Recognition of a Laribacter acetyltransferase by a helical minibinder

The surface covered by the binder lay on the [ribosomal protein bS18]-alanine N-acetyltransferase of Laribacter. It comprised several strands and neighboring loops, where acidic and basic side chains mingled with aliphatic and aromatic ones. The 94-residue minibinder faced it mainly with helix 3.

Target sequence: MSHQLRQARTADIDTLAGMAARSQTGPWSAGQLMDSLKAGHAITVLEQDGHPIGFAVVQIVLDEAELLEIVIDRPYQRHGWARCLLDHLQQQLRQQGVNRLLLEVRAGNLPALSLYRQYGLTEFGRRRGYYPAAGCREDAILMDMPI

Starting binder sequence: SMYRALAEALEEAQEAIEDTADNAQDEESKREAQELFDELDDILRRYEAMAEDDEEMGEELKEEIKYLFREIRWLKKEVWFKNEENRRRRRRRQ

This is the structural model for those sequences.
Amino acid sequence: MSHQLRQARTADIDTLAGMAARSQTGPWSAGQLMDSLKAGHAITVLEQDGHPIGFAVVQIVLDEAELLEIVIDRPYQRHGWARCLLDHLQQQLRQQGVNRLLLEVRAGNLPALSLYRQYGLTEFGRRRGYYPAAGCREDAILMDMPI
Amino acid sequence: SMYRALAEALEEAQEAIEDTADNAQDEESKREAQELFDELDDILRRYEAMAEDDEEMGEELKEEIKYLFREIRWLKKEVWFKNEENRRRRRRRQ
């Protein structure tokens, strides 16, 4: 099996939105992904054997980058593909002069928190009650790492 | 080139704040958007003055710009969440 990374094109948007819809709670819509692409955010697609299996959306501001979205298609989850995508992003971002990767994540998203901590991100802040949840609000954990 | 890339990013941020203000349905979010717009306007004036004098951007201004972009993103998401909650309430009532 082989894998490849490439930049998203307009033609990818419906495929990526479908992937997000089956893989996440509260997925990004095709419209939101298109808006990101038009805003100049970097959308990297991970392919296996020519088929998209994941993607990430990144916004670069000066020497830092924010990971806005990372999706691995449900059948391919827990096979190390999220790490693979993050490794690629880190390498690409360093080449562009970026020295800090940051993100925000729901405090209750334990799988994502575990992944990010193992990858090397640490909490630097918290926004109380940022996310809606069933009958209440949920904190956002702000995480970063040097790259 | 770095000057041009940053100017384009700041212009994009201005559009994002304006869109967020237009989409906001509550006065708190509209007020926060106006505050961010005022901060962006101040940064643009300082940046333009530096460009006219061929000065390099100091670390403090860089941190202000990065902070502003994060605040804009957070407000945009917050407005989106509030609007989705309002849509769900309206649908259940109908």

All structures and effects described here came from computation, and none from experiment. Each step was made on the best design so far and compared with it. Edited residues belong to the binder, and the residues they touched belong to the target.

1. The first step was R73→N/F81→M, both in helix 3. R73 had rested on the target's L68, and F81 on Y131 and P132. The edited binder was predicted to bind more tightly, and both edits were kept. N73 retained L68 and hydrogen-bonded to Q59 and E66, while flexible M81 extended its packing to Y130. The binder's W80 also gained a hydrogen bond to Q32. Either edit could have supplied the benefit.

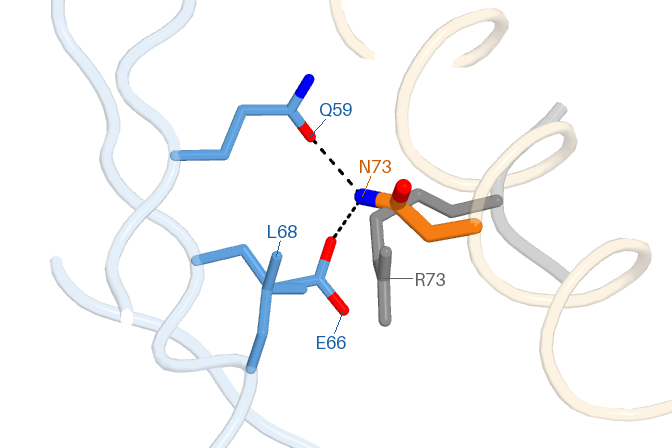
R73→N beside Q59, E66 and L68, with the old side chain gray, the new one orange and target residues blue. Here and below, any dashes link polar atoms that lie close in one sampled model; the discussion ignores those that don't recur across predictions.

2. In K66→N/W74→V, the lysine had packed against L62 and E64 and paired with D63; the tryptophan had hydrogen-bonded to E104 and lain against R127 and L142. The modelled complex appeared less stable, and the pair was dropped. N66 touched only E64. V74 kept R127 and a backbone hydrogen bond to Y130 but lost E104 and L142. The missing salt bridge may have mattered, although the edits were not separated.

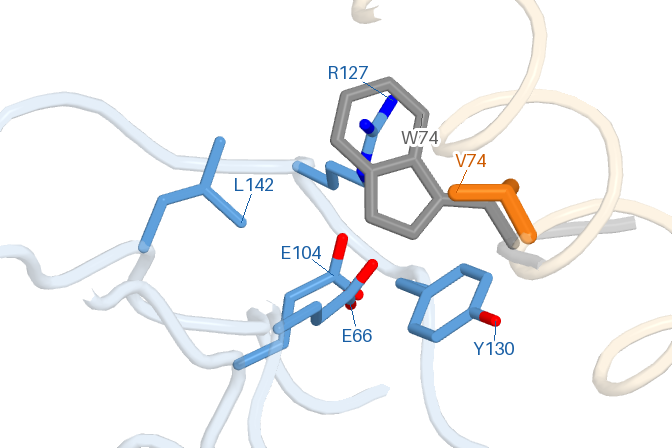
W74→V with the target's E104, R127, Y130 and L142.

3. K66→P/K77→Y again replaced the partner of D63, along with a lysine that had paired with E104 and contacted Y130 and Y131. The predicted effect was strongly unfavorable, and neither edit was retained. No reliable binding arrangement emerged. Proline lacks the amide hydrogen that a helix needs, so distortion of helix 3 was a plausible cause.

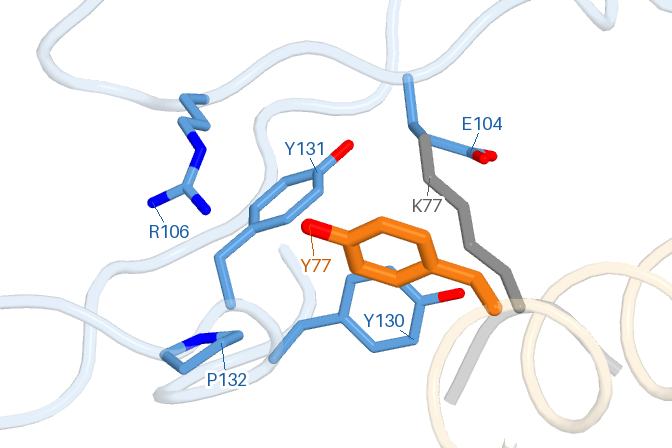
K77→Y, overlaid on the earlier design's pose, near the target's E104, Y130 and Y131.

4. R70→S/K76→R altered an arginine that had formed a salt bridge with E64 and packed on L102, despite the like charge of R100 nearby. K76 had only grazed H41. The pair yielded a much looser predicted binder and was set aside. S70 scarcely reached E66, and R76 only brushed D35 and H41. Losing arginine's charge and reach seemed the likelier explanation.

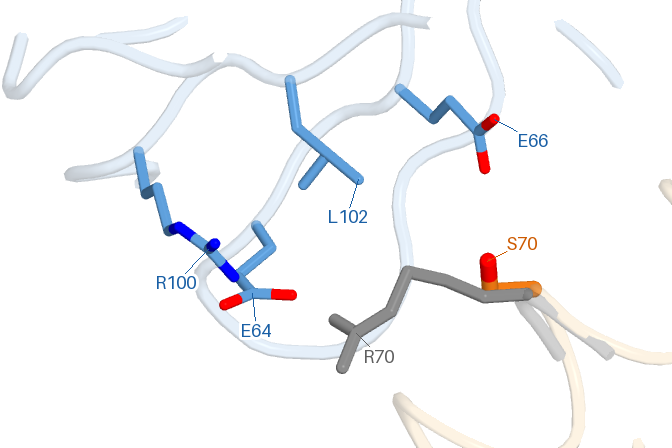
R70→S among the target's E64, E66, R100 and L102.

5. D19→H changed a helix 1 residue that had made no lasting contact with the target. Tighter binding was predicted, and the edit was carried forward. H19 hydrogen-bonded to D35, and the binder's E78 settled against Y130. Exchanging a carboxylate for a hydrogen-bond donor probably suited the acidic D35.

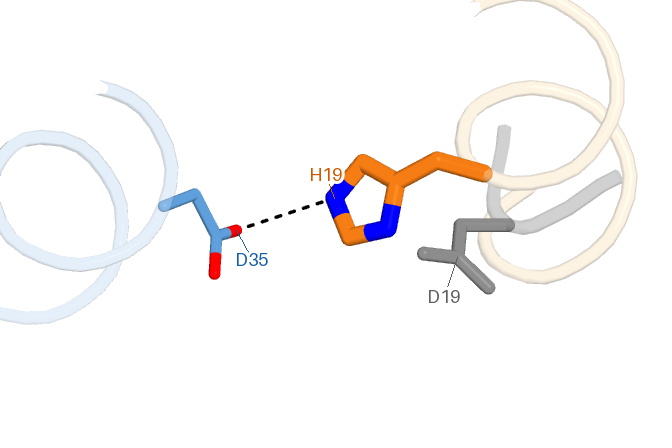
D19→H and the target's D35.

6. L6→F/K66→R replaced a helix 1 leucine and a helix 3 lysine that had both packed against L62. The computed complex was less stable, so the step was discarded. F6 still touched L62. R66 paired with D63 and E64, but left L62 and approached the positive R100. Repulsion and lost packing may have outweighed the added salt bridge.

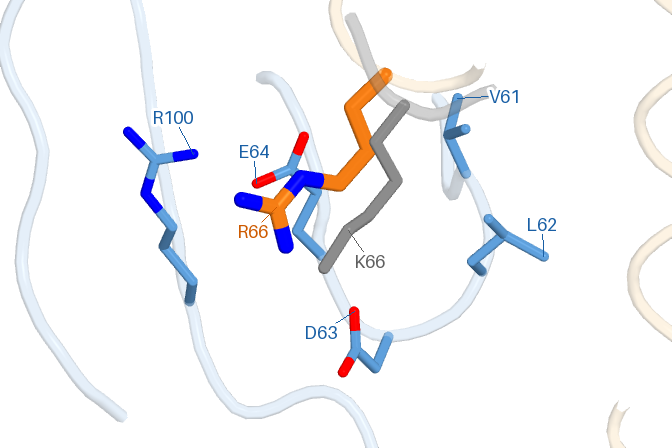
K66→R beside the target's L62, D63, E64 and R100.

7. N73→H/K76→W exchanged the asparagine bonded to Q59 and E66 and the lysine at the fringe of H41. The prediction was unfavorable, and both were left behind. H73 packed on W28 and L68 without the asparagine's hydrogen bonds. W76 lay against W28, Q32 and D35, hydrogen-bonding to the last. The new aromatic surface apparently failed to repay the polar contacts lost.

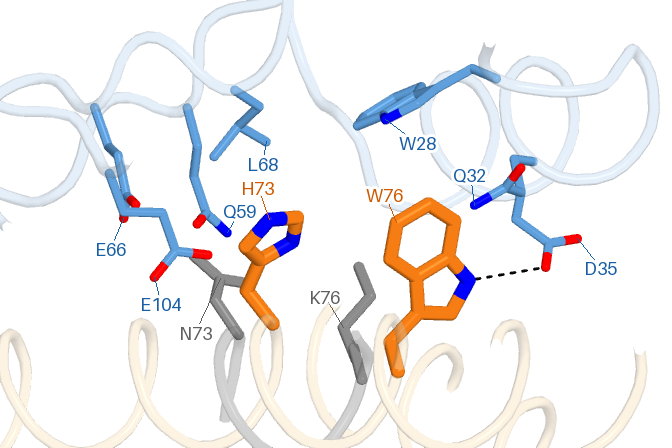
N73→H/K76→W with the target's W28, Q32, D35, Q59, E66 and L68.

8. In I65→W/K77→T, the isoleucine had packed on L62, and the lysine had engaged E104 and Y130. The result was a far looser binder by prediction, and it was not pursued. W65 covered V61 and L62, while T77 kept only Y130. The binder's A9, H19 and K62 also lost contacts. Tryptophan may have been too bulky here, but its effect was not isolated.

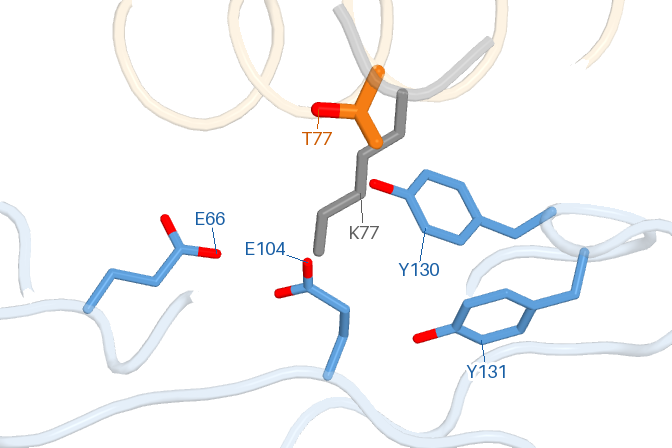
K77→T near the target's E104, Y130 and Y131.

9. W74→Y/E78→L altered neighbors that had both leaned on Y130, the tryptophan also reaching E104, R127 and L142. Binding was predicted to weaken, and the best design so far stood. Both new side chains still touched Y130, but Y74 gave up E104 and L142, and the binder's A9, H19 and K62 again lost contacts. The cost could not be assigned to either edit.

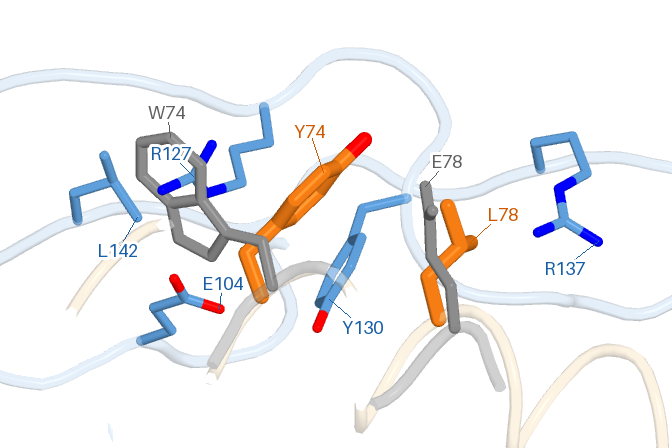
W74→Y/E78→L with the target's E104, R127, Y130 and L142.

10. A5→E/L6→F concerned helix 1, where A5 had skimmed L62 and L6 had packed against it. The modelled complex appeared about as stable as before, and the edits were not adopted. Both positions kept their relationship to L62. This tolerance of phenylalanine suggested, without proving, that K66→R had caused the decline in step 6.

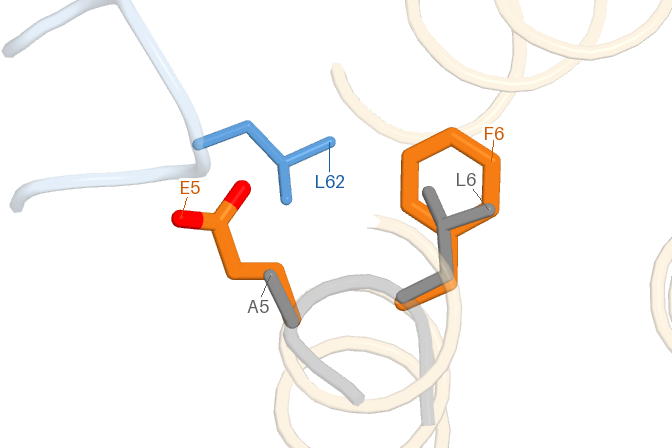
A5→E/L6→F beside the target's L62.

11. R70→D reversed the charge of the residue that had engaged E64 and L102. Its computed effect was strongly unfavorable, and arginine stayed. D70 lost both partners and sat near the negative E66. Together with step 4, this suggested that the site needed a long, positive side chain, even with R100 close by.

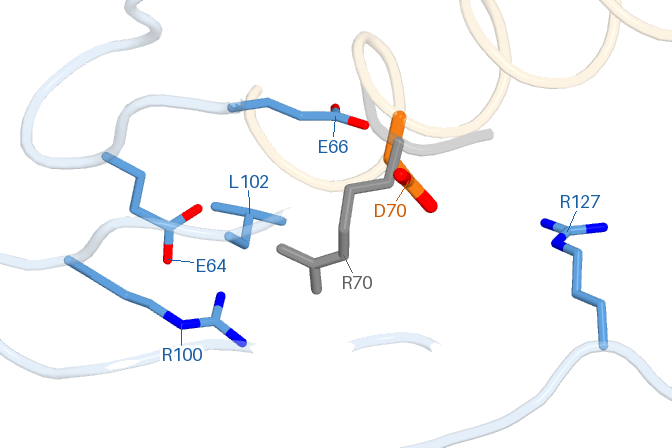
R70→D among the target's E64, E66, R100 and L102.

12. N73→K replaced the hydrogen-bond partner of Q59 and E66. It gave a much weaker predicted binder and was rejected. K73 formed salt bridges with E66 and E104, yet Q59 was lost, as were contacts made by the binder's A9, H19 and K62. The longer side chain may have shifted the binder, so that complementary charge alone was insufficient.

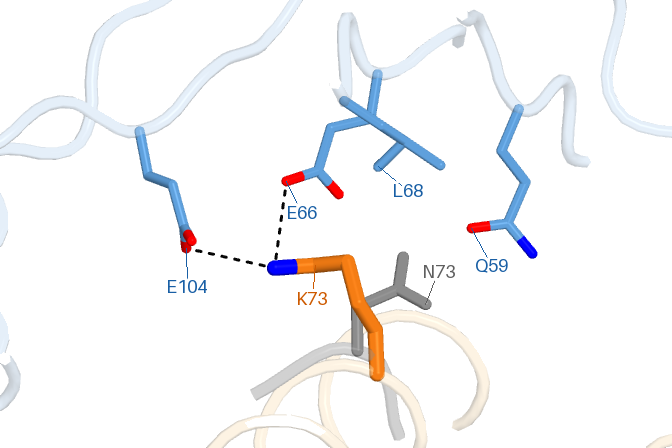
N73→K with the target's Q59, E66, L68 and E104.

13. K62→Y/F69→W changed a lysine that had packed on L62 and paired with D63, and a phenylalanine that had rested on V61. Far looser binding was expected from the model, and neither edit survived. Y62 preserved the packing but not the salt bridge; W69 touched Q59 and V61. The binder's L6 also left L62. Lost charge pairing, added bulk or both could have been responsible.

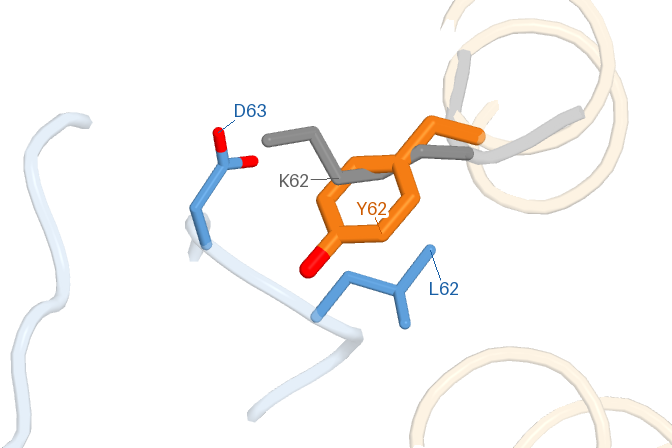
K62→Y beside the target's L62 and D63.

14. F69→Y/K77→E revisited the ring on V61 and the lysine that had engaged E104 and Y130. Predicted stability was essentially unchanged, so the best design so far remained. Y69 held V61, and E77 held Y130 without the salt bridge. That bridge therefore seemed dispensable, unless tyrosine had compensated for it.

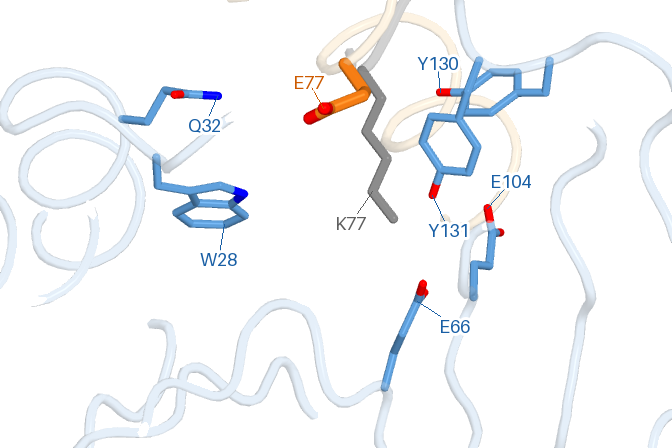
K77→E near the target's E66, E104, Y130 and Y131.

15. H19→K/K77→L replaced the histidine bonded to D35 and, once more, the lysine between E104 and Y130. The prediction was markedly unfavorable, and the pair was abandoned. K19 hardly reached D35, and L77 kept only Y130. Since step 14 had tolerated losing the E104 bridge, the missing histidine bond was a likely contributor, though leucine might also have suited this polar neighborhood poorly.

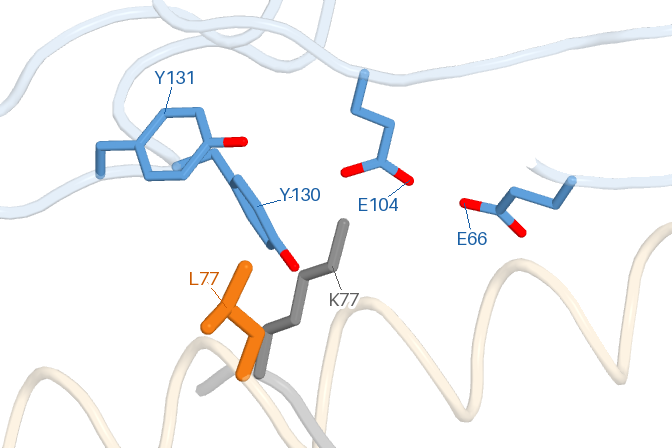
K77→L near the target's E66, E104, Y130 and Y131.

16. F69→H/W74→A changed the phenylalanine on V61 and the tryptophan that had contacted E104, R127, Y130 and L142. The pair yielded a tighter predicted binder and was carried forward. H69 kept V61 and added a hydrogen bond to Q59. A74 lost E104 and L142 but retained R127 and Y130, including the backbone bond, and the binder's E71 paired with R127. Histidine's polar ring or alanine's helix preference may have helped. Contacts at position 74 did not explain the gain, since valine and tyrosine had made the same ones.

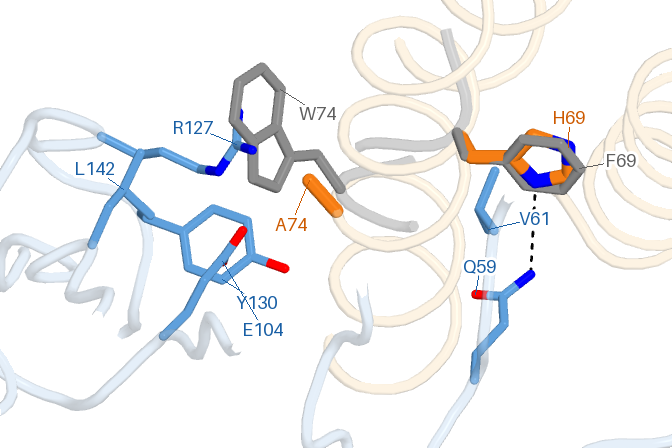
F69→H/W74→A with the target's Q59, V61, E104, R127, Y130 and L142.

17. N73→S shortened the side chain bonded to Q59 and E66. Binding was predicted to stay about the same, and asparagine was retained. S73 kept only the bond to E66, while the binder's H69 lost its bond to Q59 and K77 left Y131. A small donor to E66 apparently sufficed.

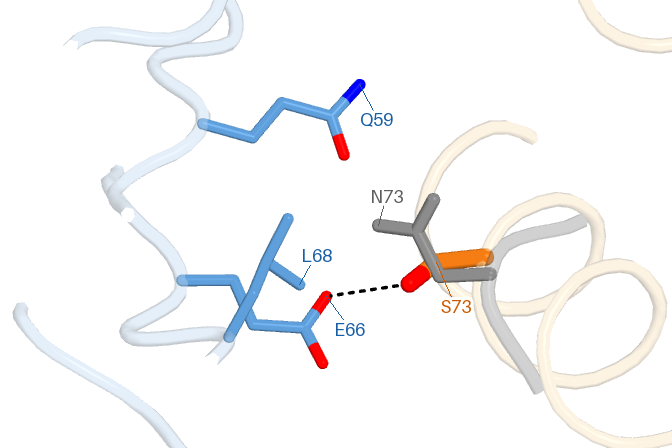
N73→S beside the target's Q59, E66 and L68.

The best design overall came from step 16 and carried D19→H/F69→H/R73→N/W74→A/F81→M. It was predicted to bind far better than the starting design, with a confidently modelled interface.

Final binder sequence: SMYRALAEALEEAQEAIEHTADNAQDEESKREAQELFDELDDILRRYEAMAEDDEEMGEELKEEIKYLHREINALKKEVWMKNEENRRRRRRRQ

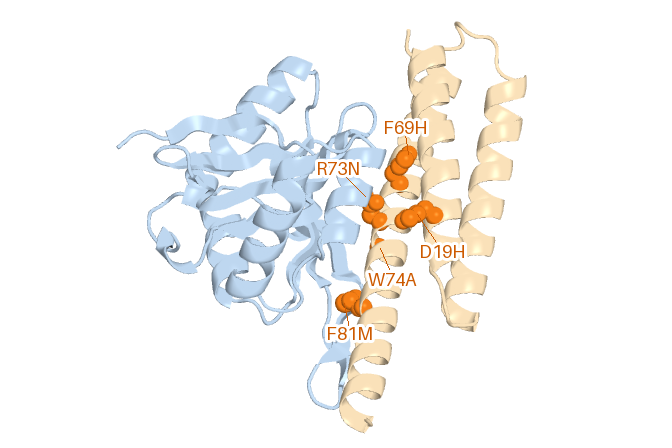
The final complex, with the target pale blue, the binder pale orange and side chains that differ from the start as orange spheres.

The predictions favored a binder that surrounded the target's L62 with nonpolar packing from L6, A9 and I65, and placed lysines at 62 and 66 to pair with D63. They favored arginine at 70 for E64 and L102, a small polar residue at 73 for E66, and histidines at 19 and 69 for D35 and Q59. Further along, the binder's A74, K77 and M81 lay against Y130, E71 paired with R127, and W80 met G26, P27 and Q32. Position 74 did not require a large ring.

The clearest substitutions to avoid were aspartate at 70 and lysine at 73. On the weaker evidence of paired edits, the predictions also disfavored serine at 70, replacing lysine at 62 or 66, especially with proline at 66, and tryptophan at 65 or 69. Additional salt bridges did not by themselves improve predicted binding; side-chain length and fit appeared to matter as much as charge.